Interviewer: The target is an SMI1 / KNR4 family protein from Eubacteriales.

Target sequence: MWEIYLQQIREEKELYDEEINSGASEKEIYELVTTAKEKWNMEIPQQYLDVLSRINGIEFNGFILYGVDQYLLEHEMKQLVYGLLEFNHIWYENEKQREYLFLGESNISWYVYQYKNQCYMELDQPSGREIHRFRNFYEMFDKVLDEAIKG

Starting binder sequence: PEEPLRALEEDDDYAMNFFLALKANVDRGRAKNKKDAVQVIKSAVKQRYGEDLSDDEAEELFDVGIKWYEDQGGMDDHVEALRN

Predicted complex (target, then binder):
Amino acid sequence: MWEIYLQQIREEKELYDEEINSGASEKEIYELVTTAKEKWNMEIPQQYLDVLSRINGIEFNGFILYGVDQYLLEHEMKQLVYGLLEFNHIWYENEKQREYLFLGESNISWYVYQYKNQCYMELDQPSGREIHRFRNFYEMFDKVLDEAIKG
Amino acid sequence: PEEPLRALEEDDDYAMNFFLALKANVDRGRAKNKKDAVQVIKSAVKQRYGEDLSDDEAEELFDVGIKWYEDQGGMDDHVEALRN
């Protein structure tokens, strides 16, 4: 479903002479993974990386998916990229947040991977209360895109 | 707004995350000054709780959150940007 939703978003943005980002290259994703592990001891789930190879971050109707940080990219993206490493460092100023990898956000929610339980969650921003739990990244991404499109 | 205000006063983790969300909005370019931050707060409360805050009510939340951060000894450049 998410691929269909992305096509709908692409078509809507074209009405305003806007484009969505391309996918990050294998090299750019490798640099993200390596930098995350070596400098920040962060592991990144593969399903999220697979999506980044198709679209390096997106902002639509208040939803933001983080992407490969701009300084790790070899090419400029069409939209501003909200960097995965940059924004996790903001959230990690609260040490309790290190139990998660933050993959995206909206005005009222965080969308995360929880390391301990290897699951995906929507958390209330800023309370951190669990709003929804997902079996995998694609289930979470489908829900968020559906809400952003219909919203 | 009783629930967010109570949380800011009683829950240090909530208060920290509230400040970090304001900081993130500066980095996203959505907030350049206090007026912008107030509108971000109004939108979030409306979306989460269905409540239409006045500018004064949202400003109270902002002021409490910033004061909390400063009382912890915080000295972040984002605070100065938002005060203007």
């Amino acid at each position: 479903m998410w691929e269909i939703y992305l096509q709908q978003i692409r078509e809507e943005k074209e009405l305003y002479d806007e484009e969505i980002n391309s996918g990050a290259s294998e090299k750019e994703i490798y640099e993200l993974v390596t930098t995350a592990k070596e400098k920040w001891n962060m592991e990144i789930p593969q399903q999220y990386l697979d999506v980044l190879s198709r679209i390096n971050g997106i902002e639509f109707n208040g939803f933001i998916l983080y992407g490969v940080d701009q300084y790790l990219l070899e090419h400029e993206m069409k939209q501003l990229v909200y960097g995965l490493l940059e924004f996790n460092h903001i959230w990690y100023e609260n040490e309790k947040q290190r139990e998660y990898l933050f993959l995206g956000e909206s005005n009222i929610s965080w969308y995360v991977y929880q390391y301990k339980n290897q699951c995906y969650m929507e958390l209330d921003q800023p309370s951190g209360r669990e709003i929804h739990r997902f079996r995998n990244f694609y289930e979470m991404f489908d829900k968020v895109l559906d809400e952003a499109i219909k919203g | 707004p009783e629930e967010p205000l109570r949380a800011l006063e009683e829950d240090d983790d909530y208060a920290m995350n509230f400040f970090l969300a304001l900081k993130a909005n500066v980095d996203r370019g959505r907030a350049k000054n206090k007026k912008d931050a107030v509108q971000v707060i109004k939108s979030a409360v409306k979306q989460r709780y269905g409540e239409d805050l006045s500018d004064d009510e949202a400003e109270e939340l902002f002021d409490v959150g910033i004061k909390w951060y400063e009382d912890q000894g915080g000295m972040d450049d984002h605070v100065e940007a938002l005060r203007n």

Designer: All structures and binding effects here are computed predictions, not measurements.

Interviewer: Take F to V at position 19, where the binder makes no stable target contact. Is the prediction better, worse or a tie?

Designer: Better, so this becomes the best design so far. V19 makes no stable contact either, but binder D27 now packs against target I90, and binder Y69 touches and hydrogen-bonds to target E93. The smaller side chain may help indirectly, letting the binder's helices settle differently.

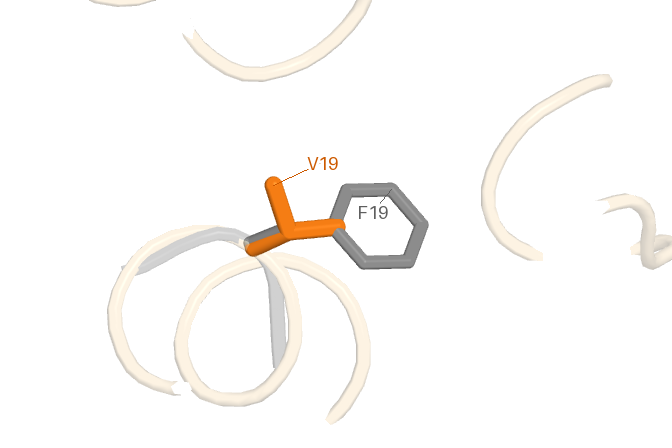
F to V at position 19, old side chain gray and new orange, with target residues, blue in other close-ups, too distant to appear. The close-ups each come from a single predicted structure, whose polar contacts are dashed; the text follows the consensus of the predictions, so the two can differ.

Interviewer: Add D to R at position 13 and R to N at position 30. The old residues form salt bridges with target K96 and E59, respectively. This would impair recognition: true?

Designer: True, predicted recognition suffers greatly, and no reliable binding arrangement emerges. Both charge pairings are probably lost, and arginine may repel target K96, but the effects cannot be separated.

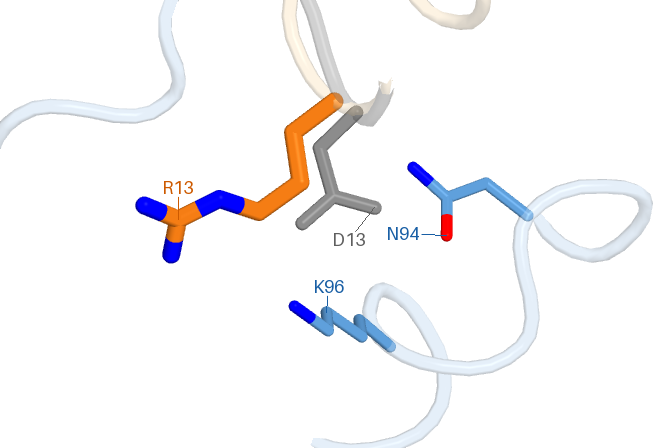
D to R at position 13, overlaid on the earlier pose, with target N94 and K96.

Interviewer: Binder F18 grazes target P126, and binder A24 rests against target F87 and W91. Do F to D at position 18 and A to V at position 24 leave binding unchanged?

Designer: No, predicted binding drops sharply, and the binder cannot be placed with confidence. Valine may crowd the aromatic rings, or aspartate may destabilize the binder's helix.

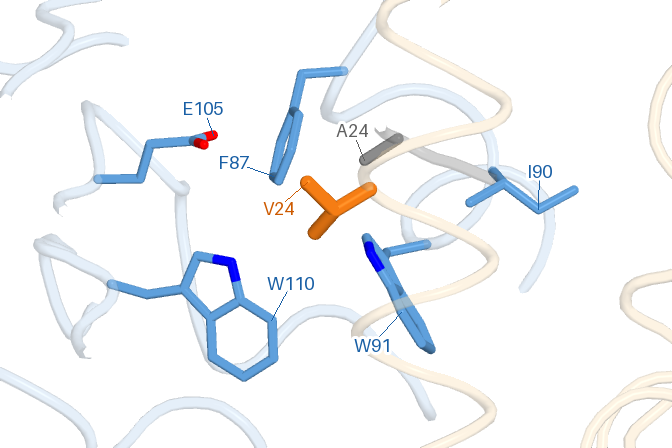
A to V at position 24, with target F87, I90 and W91.

Interviewer: Binder Q47 hydrogen-bonds to target N107 and touches target I108. Does binding rise after Q to F at position 47?

Designer: No, it is predicted to fall. Phenylalanine lies against both residues but cannot make the hydrogen bond, which probably explains the loss.

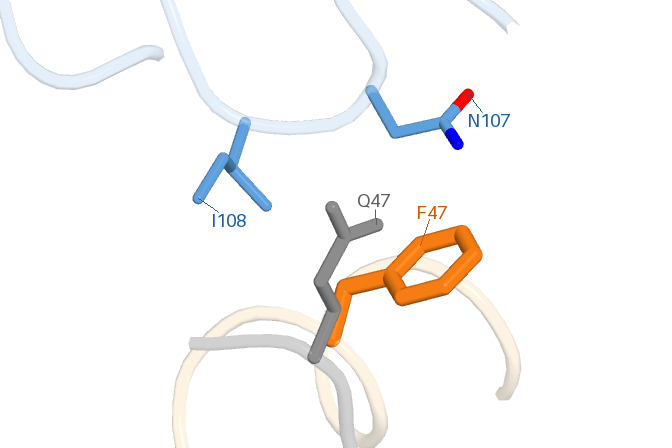
Q to F at position 47, with target N107 and I108.

Interviewer: Binder A44 only brushes target N107 and I108. Is A to S at position 44 better, worse or a tie?

Designer: A predicted tie, so alanine stays. Serine makes the same glancing contacts, and its hydroxyl apparently adds little.

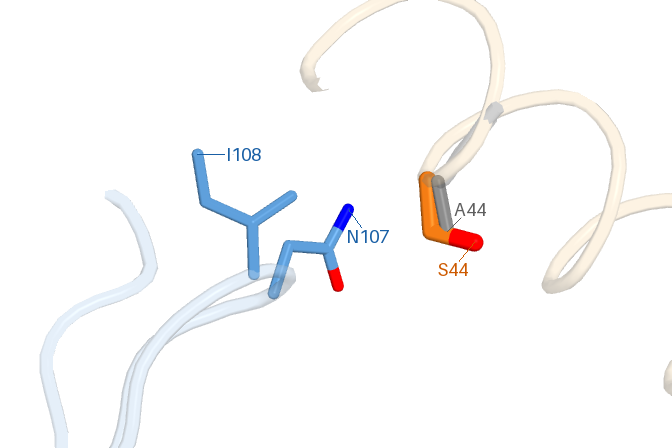
A to S at position 44, with target N107 and I108.

Interviewer: Binder R28 lies against target Y82 and F87 and forms a salt bridge with target E105. R to K at position 28 would impair recognition: true?

Designer: Not true; predicted recognition improves greatly, and K28 joins V19 in the best design so far. Lysine keeps those contacts and also packs against target E105. Its slimmer charged tip may fit this site more comfortably.

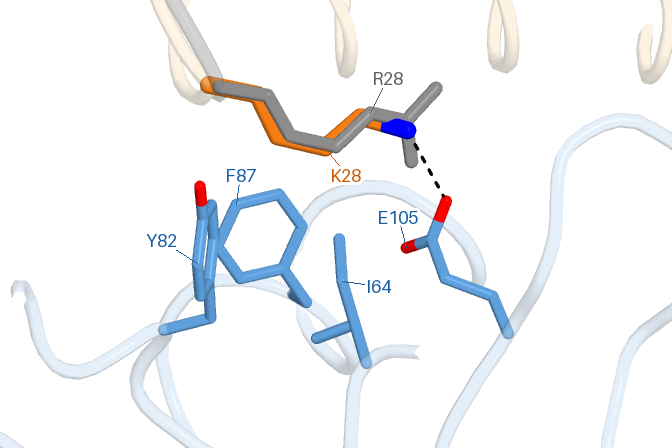
R to K at position 28, with target Y82, F87 and E105.

Interviewer: Binder H78 has no lasting target contact. Does H to E at position 78 leave binding unchanged?

Designer: Yes, predicted binding is about the same, and histidine stays. Glutamate also finds no steady partner, probably because this helix lies outside the interface.

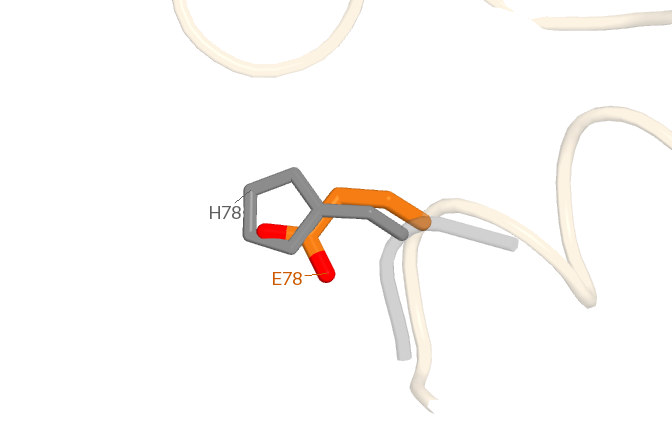
H to E at position 78, with no target residue close enough to show.

Interviewer: Binder N17 hydrogen-bonds to the target's N94, Q97 and P126 backbone, and nestles against its W110 and P126. Does binding rise after N to F at position 17?

Designer: No, predicted binding falls steeply. The binder shifts, the ring meets target W91, Y100, W110, L123, S127 and G128, and binder D13 stops packing against target K96. The new contacts apparently cannot replace asparagine's hydrogen bonds.

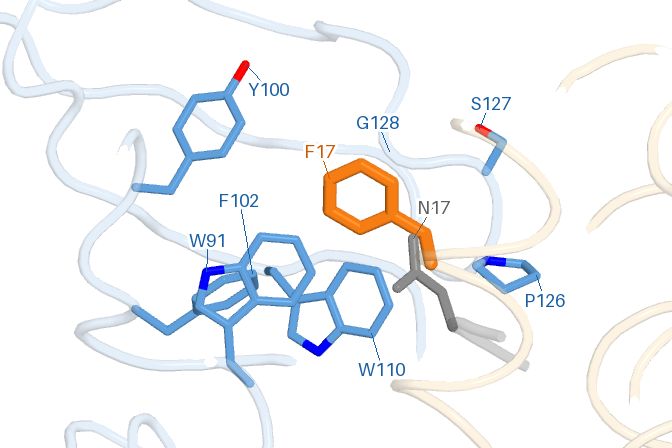
N to F at position 17, with target W91, Y100, W110 and S127.

Interviewer: Return to binder Q47, with its hydrogen bond to target N107 and packing against target I108. Is Q to E at position 47 better, worse or a tie?

Designer: A tie in the predictions, so glutamine stays. Glutamate preserves both contacts, and binder S43 gains a hydrogen bond to target N107. Considering phenylalanine too, hydrogen bonding seems to matter more here than charge.

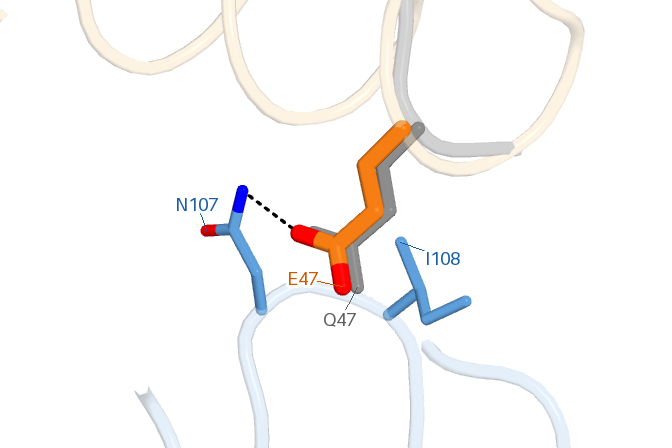
Q to E at position 47, with target N107 and I108.

Interviewer: Consider D to E at position 13 with R to G at position 30, where the old residues pair with target K96 and E59. This would impair recognition: true?

Designer: True, predicted recognition weakens. Binder E13 keeps its salt bridge and adds a hydrogen bond to target N94, but G30 has no steady partner, and binder L20 loses contact with target I90. Losing the bridge to target E59 is a plausible cause, though neither mutation is assessed alone.

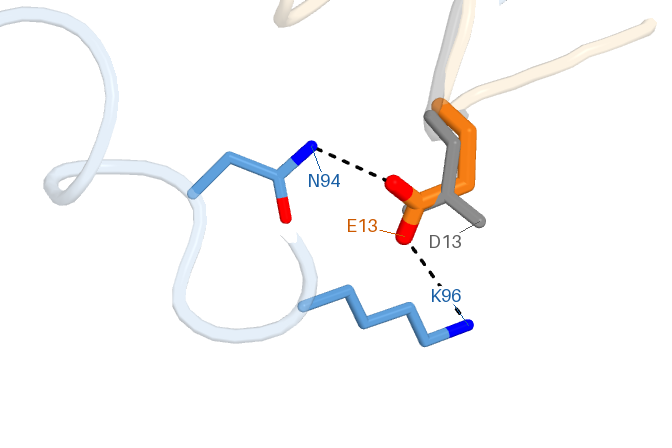
D to E at position 13, with target N94 and K96.

Interviewer: Binder K28 touches target Y82, F87 and E105, forming a salt bridge with the last. Does K to Y at position 28 leave binding unchanged?

Designer: No, modelled binding goes down. Tyrosine keeps the packing and reaches target I64, but a hydrogen bond replaces the salt bridge, and binder A24 and D27 lose contact with target I90. A slender, positive side chain seems to suit this site best.

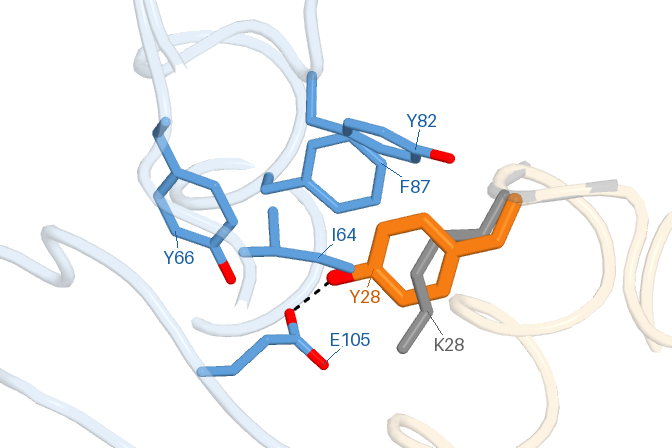
K to Y at position 28, with target I64, Y82, F87 and E105.

Interviewer: Binder L20 sits against target I90, W91 and E93, and binder K23 forms a salt bridge with that glutamate. Does binding rise after L to F at position 20 and K to N at position 23?

Designer: No, it is expected to fall sharply, and the binder's placement becomes uncertain. The ring may be too bulky against the target's helix, while asparagine gives up the charge pairing. Either could be responsible.

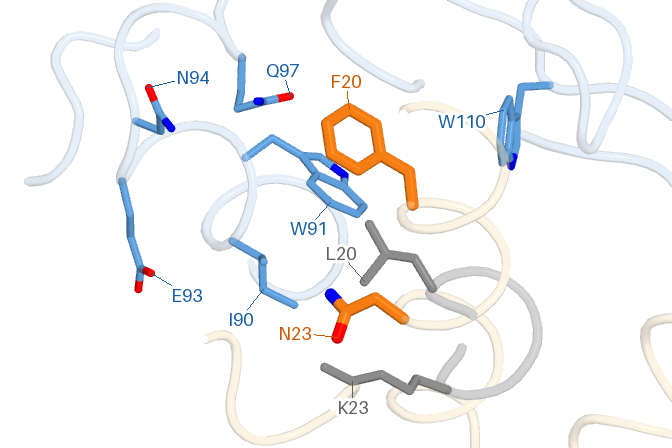
L to F at position 20 and K to N at position 23, with target I90, W91 and E93.

Interviewer: Binder N17 hydrogen-bonds to target N94, Q97 and P126, and binder Y69 to target E93. Is N to I at position 17 with Y to H at position 69 better, worse or a tie?

Designer: Far worse in the predictions, with no dependable model of the complex. Isoleucine's side chain cannot hydrogen-bond, which fits the phenylalanine result at position 17, but the shorter histidine may contribute too.

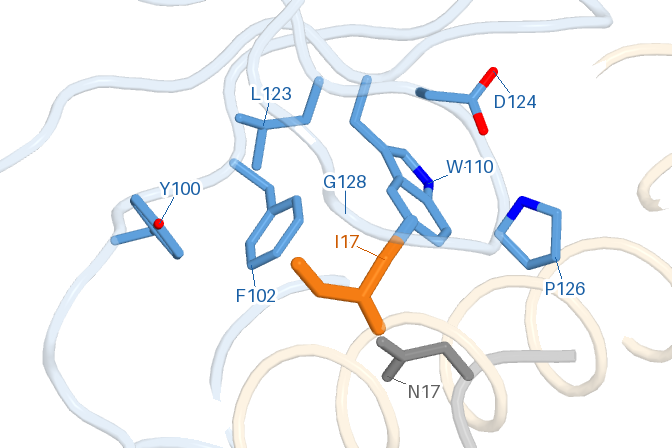
N to I at position 17, with target Y100, W110 and P126.

Interviewer: Binder D27 touches target F87 and I90, close to the target's negative E86, while binder G74, in a loop, has no stable contact. D to V at position 27 with G to L at position 74 would impair recognition: true?

Designer: Not true; predicted recognition improves, and both mutations enter the best design so far. V27 keeps the packing, and L74 finds no steady target partner. Valine plausibly suits its hydrophobic neighbours and removes charge repulsion, but an indirect contribution from leucine cannot be excluded.

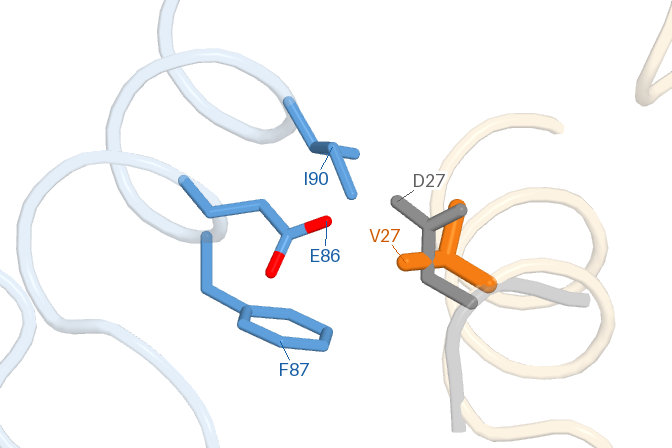
D to V at position 27, with target E86, F87 and I90.

Interviewer: Binder N17 has its hydrogen-bond network, and binder R48 forms a salt bridge with target D124 and hydrogen-bonds to the backbone of target I108. Do N to T at position 17 and R to W at position 48 leave binding unchanged?

Designer: No, computed binding drops greatly. Both new residues touch target P126, and tryptophan hydrogen-bonds to the backbone of target Q125. The original polar contacts vanish at both positions, so either mutation could explain the drop.

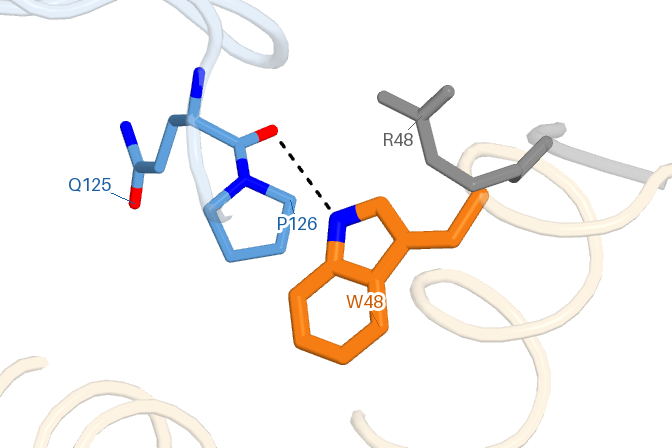
R to W at position 48, with the earlier binder overlaid on the new pose, beside target Q125 and P126.

Interviewer: Binder A24 tucks against target F87 and W91. Does binding rise after A to F at position 24?

Designer: No, predicted binding falls steeply. Phenylalanine keeps those neighbours and adds target I64 and E105, so the contacts alone do not explain it. The space may only suit a small residue, consistent with the earlier variant carrying valine here.

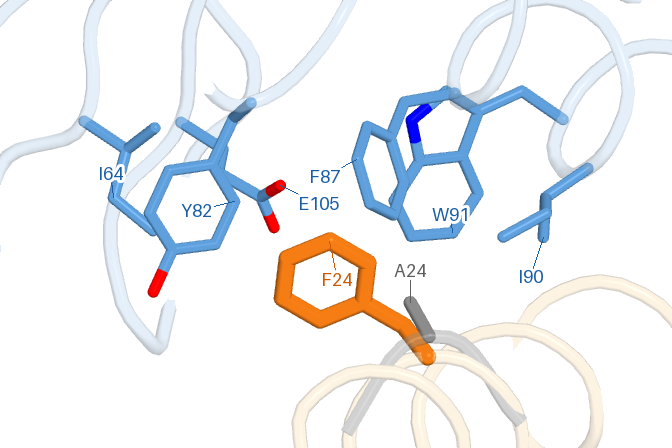
A to F at position 24, with target I64, F87, W91 and E105.

Interviewer: Which design comes out best overall?

Designer: The one combining F to V at position 19, D to V at position 27, R to K at position 28 and G to L at position 74. Its predicted binding is far better than the starting binder's, and its interface is modelled with confidence.

Final binder sequence: PEEPLRALEEDDDYAMNFVLALKANVVKGRAKNKKDAVQVIKSAVKQRYGEDLSDDEAEELFDVGIKWYEDQGLMDDHVEALRN

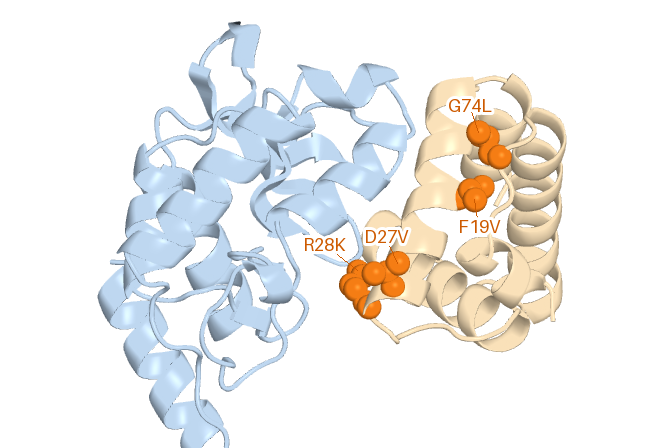
The final complex, target pale blue and binder pale orange, with side chains that differ from the start as orange spheres.

Interviewer: What does this target want from a binder?

Designer: The predictions favor an interface carried mainly by the binder's second helix. Asparagine at position 17 supplies hydrogen bonds to the target's N94, Q97 and P126 backbone. Leucine at 20, a small alanine at 24 and probably valine at 27 cover the hydrophobic patch of target F87, I90 and W91. At 28, lysine is preferred to arginine or tyrosine beside target E105.

Around this core, the favored design pairs binder D13, K23, R30 and R48 with target K96, E93, E59 and D124, respectively, although those positions change only in combinations. Position 47 wants a hydrogen-bonding partner for target N107, either glutamine or glutamate. Valine is preferred to phenylalanine at 19, despite making no steady contact.

The predictions argue against large rings at 17, 24, 28 and 47, and against giving up well-placed hydrogen bonds or salt bridges for extra packing.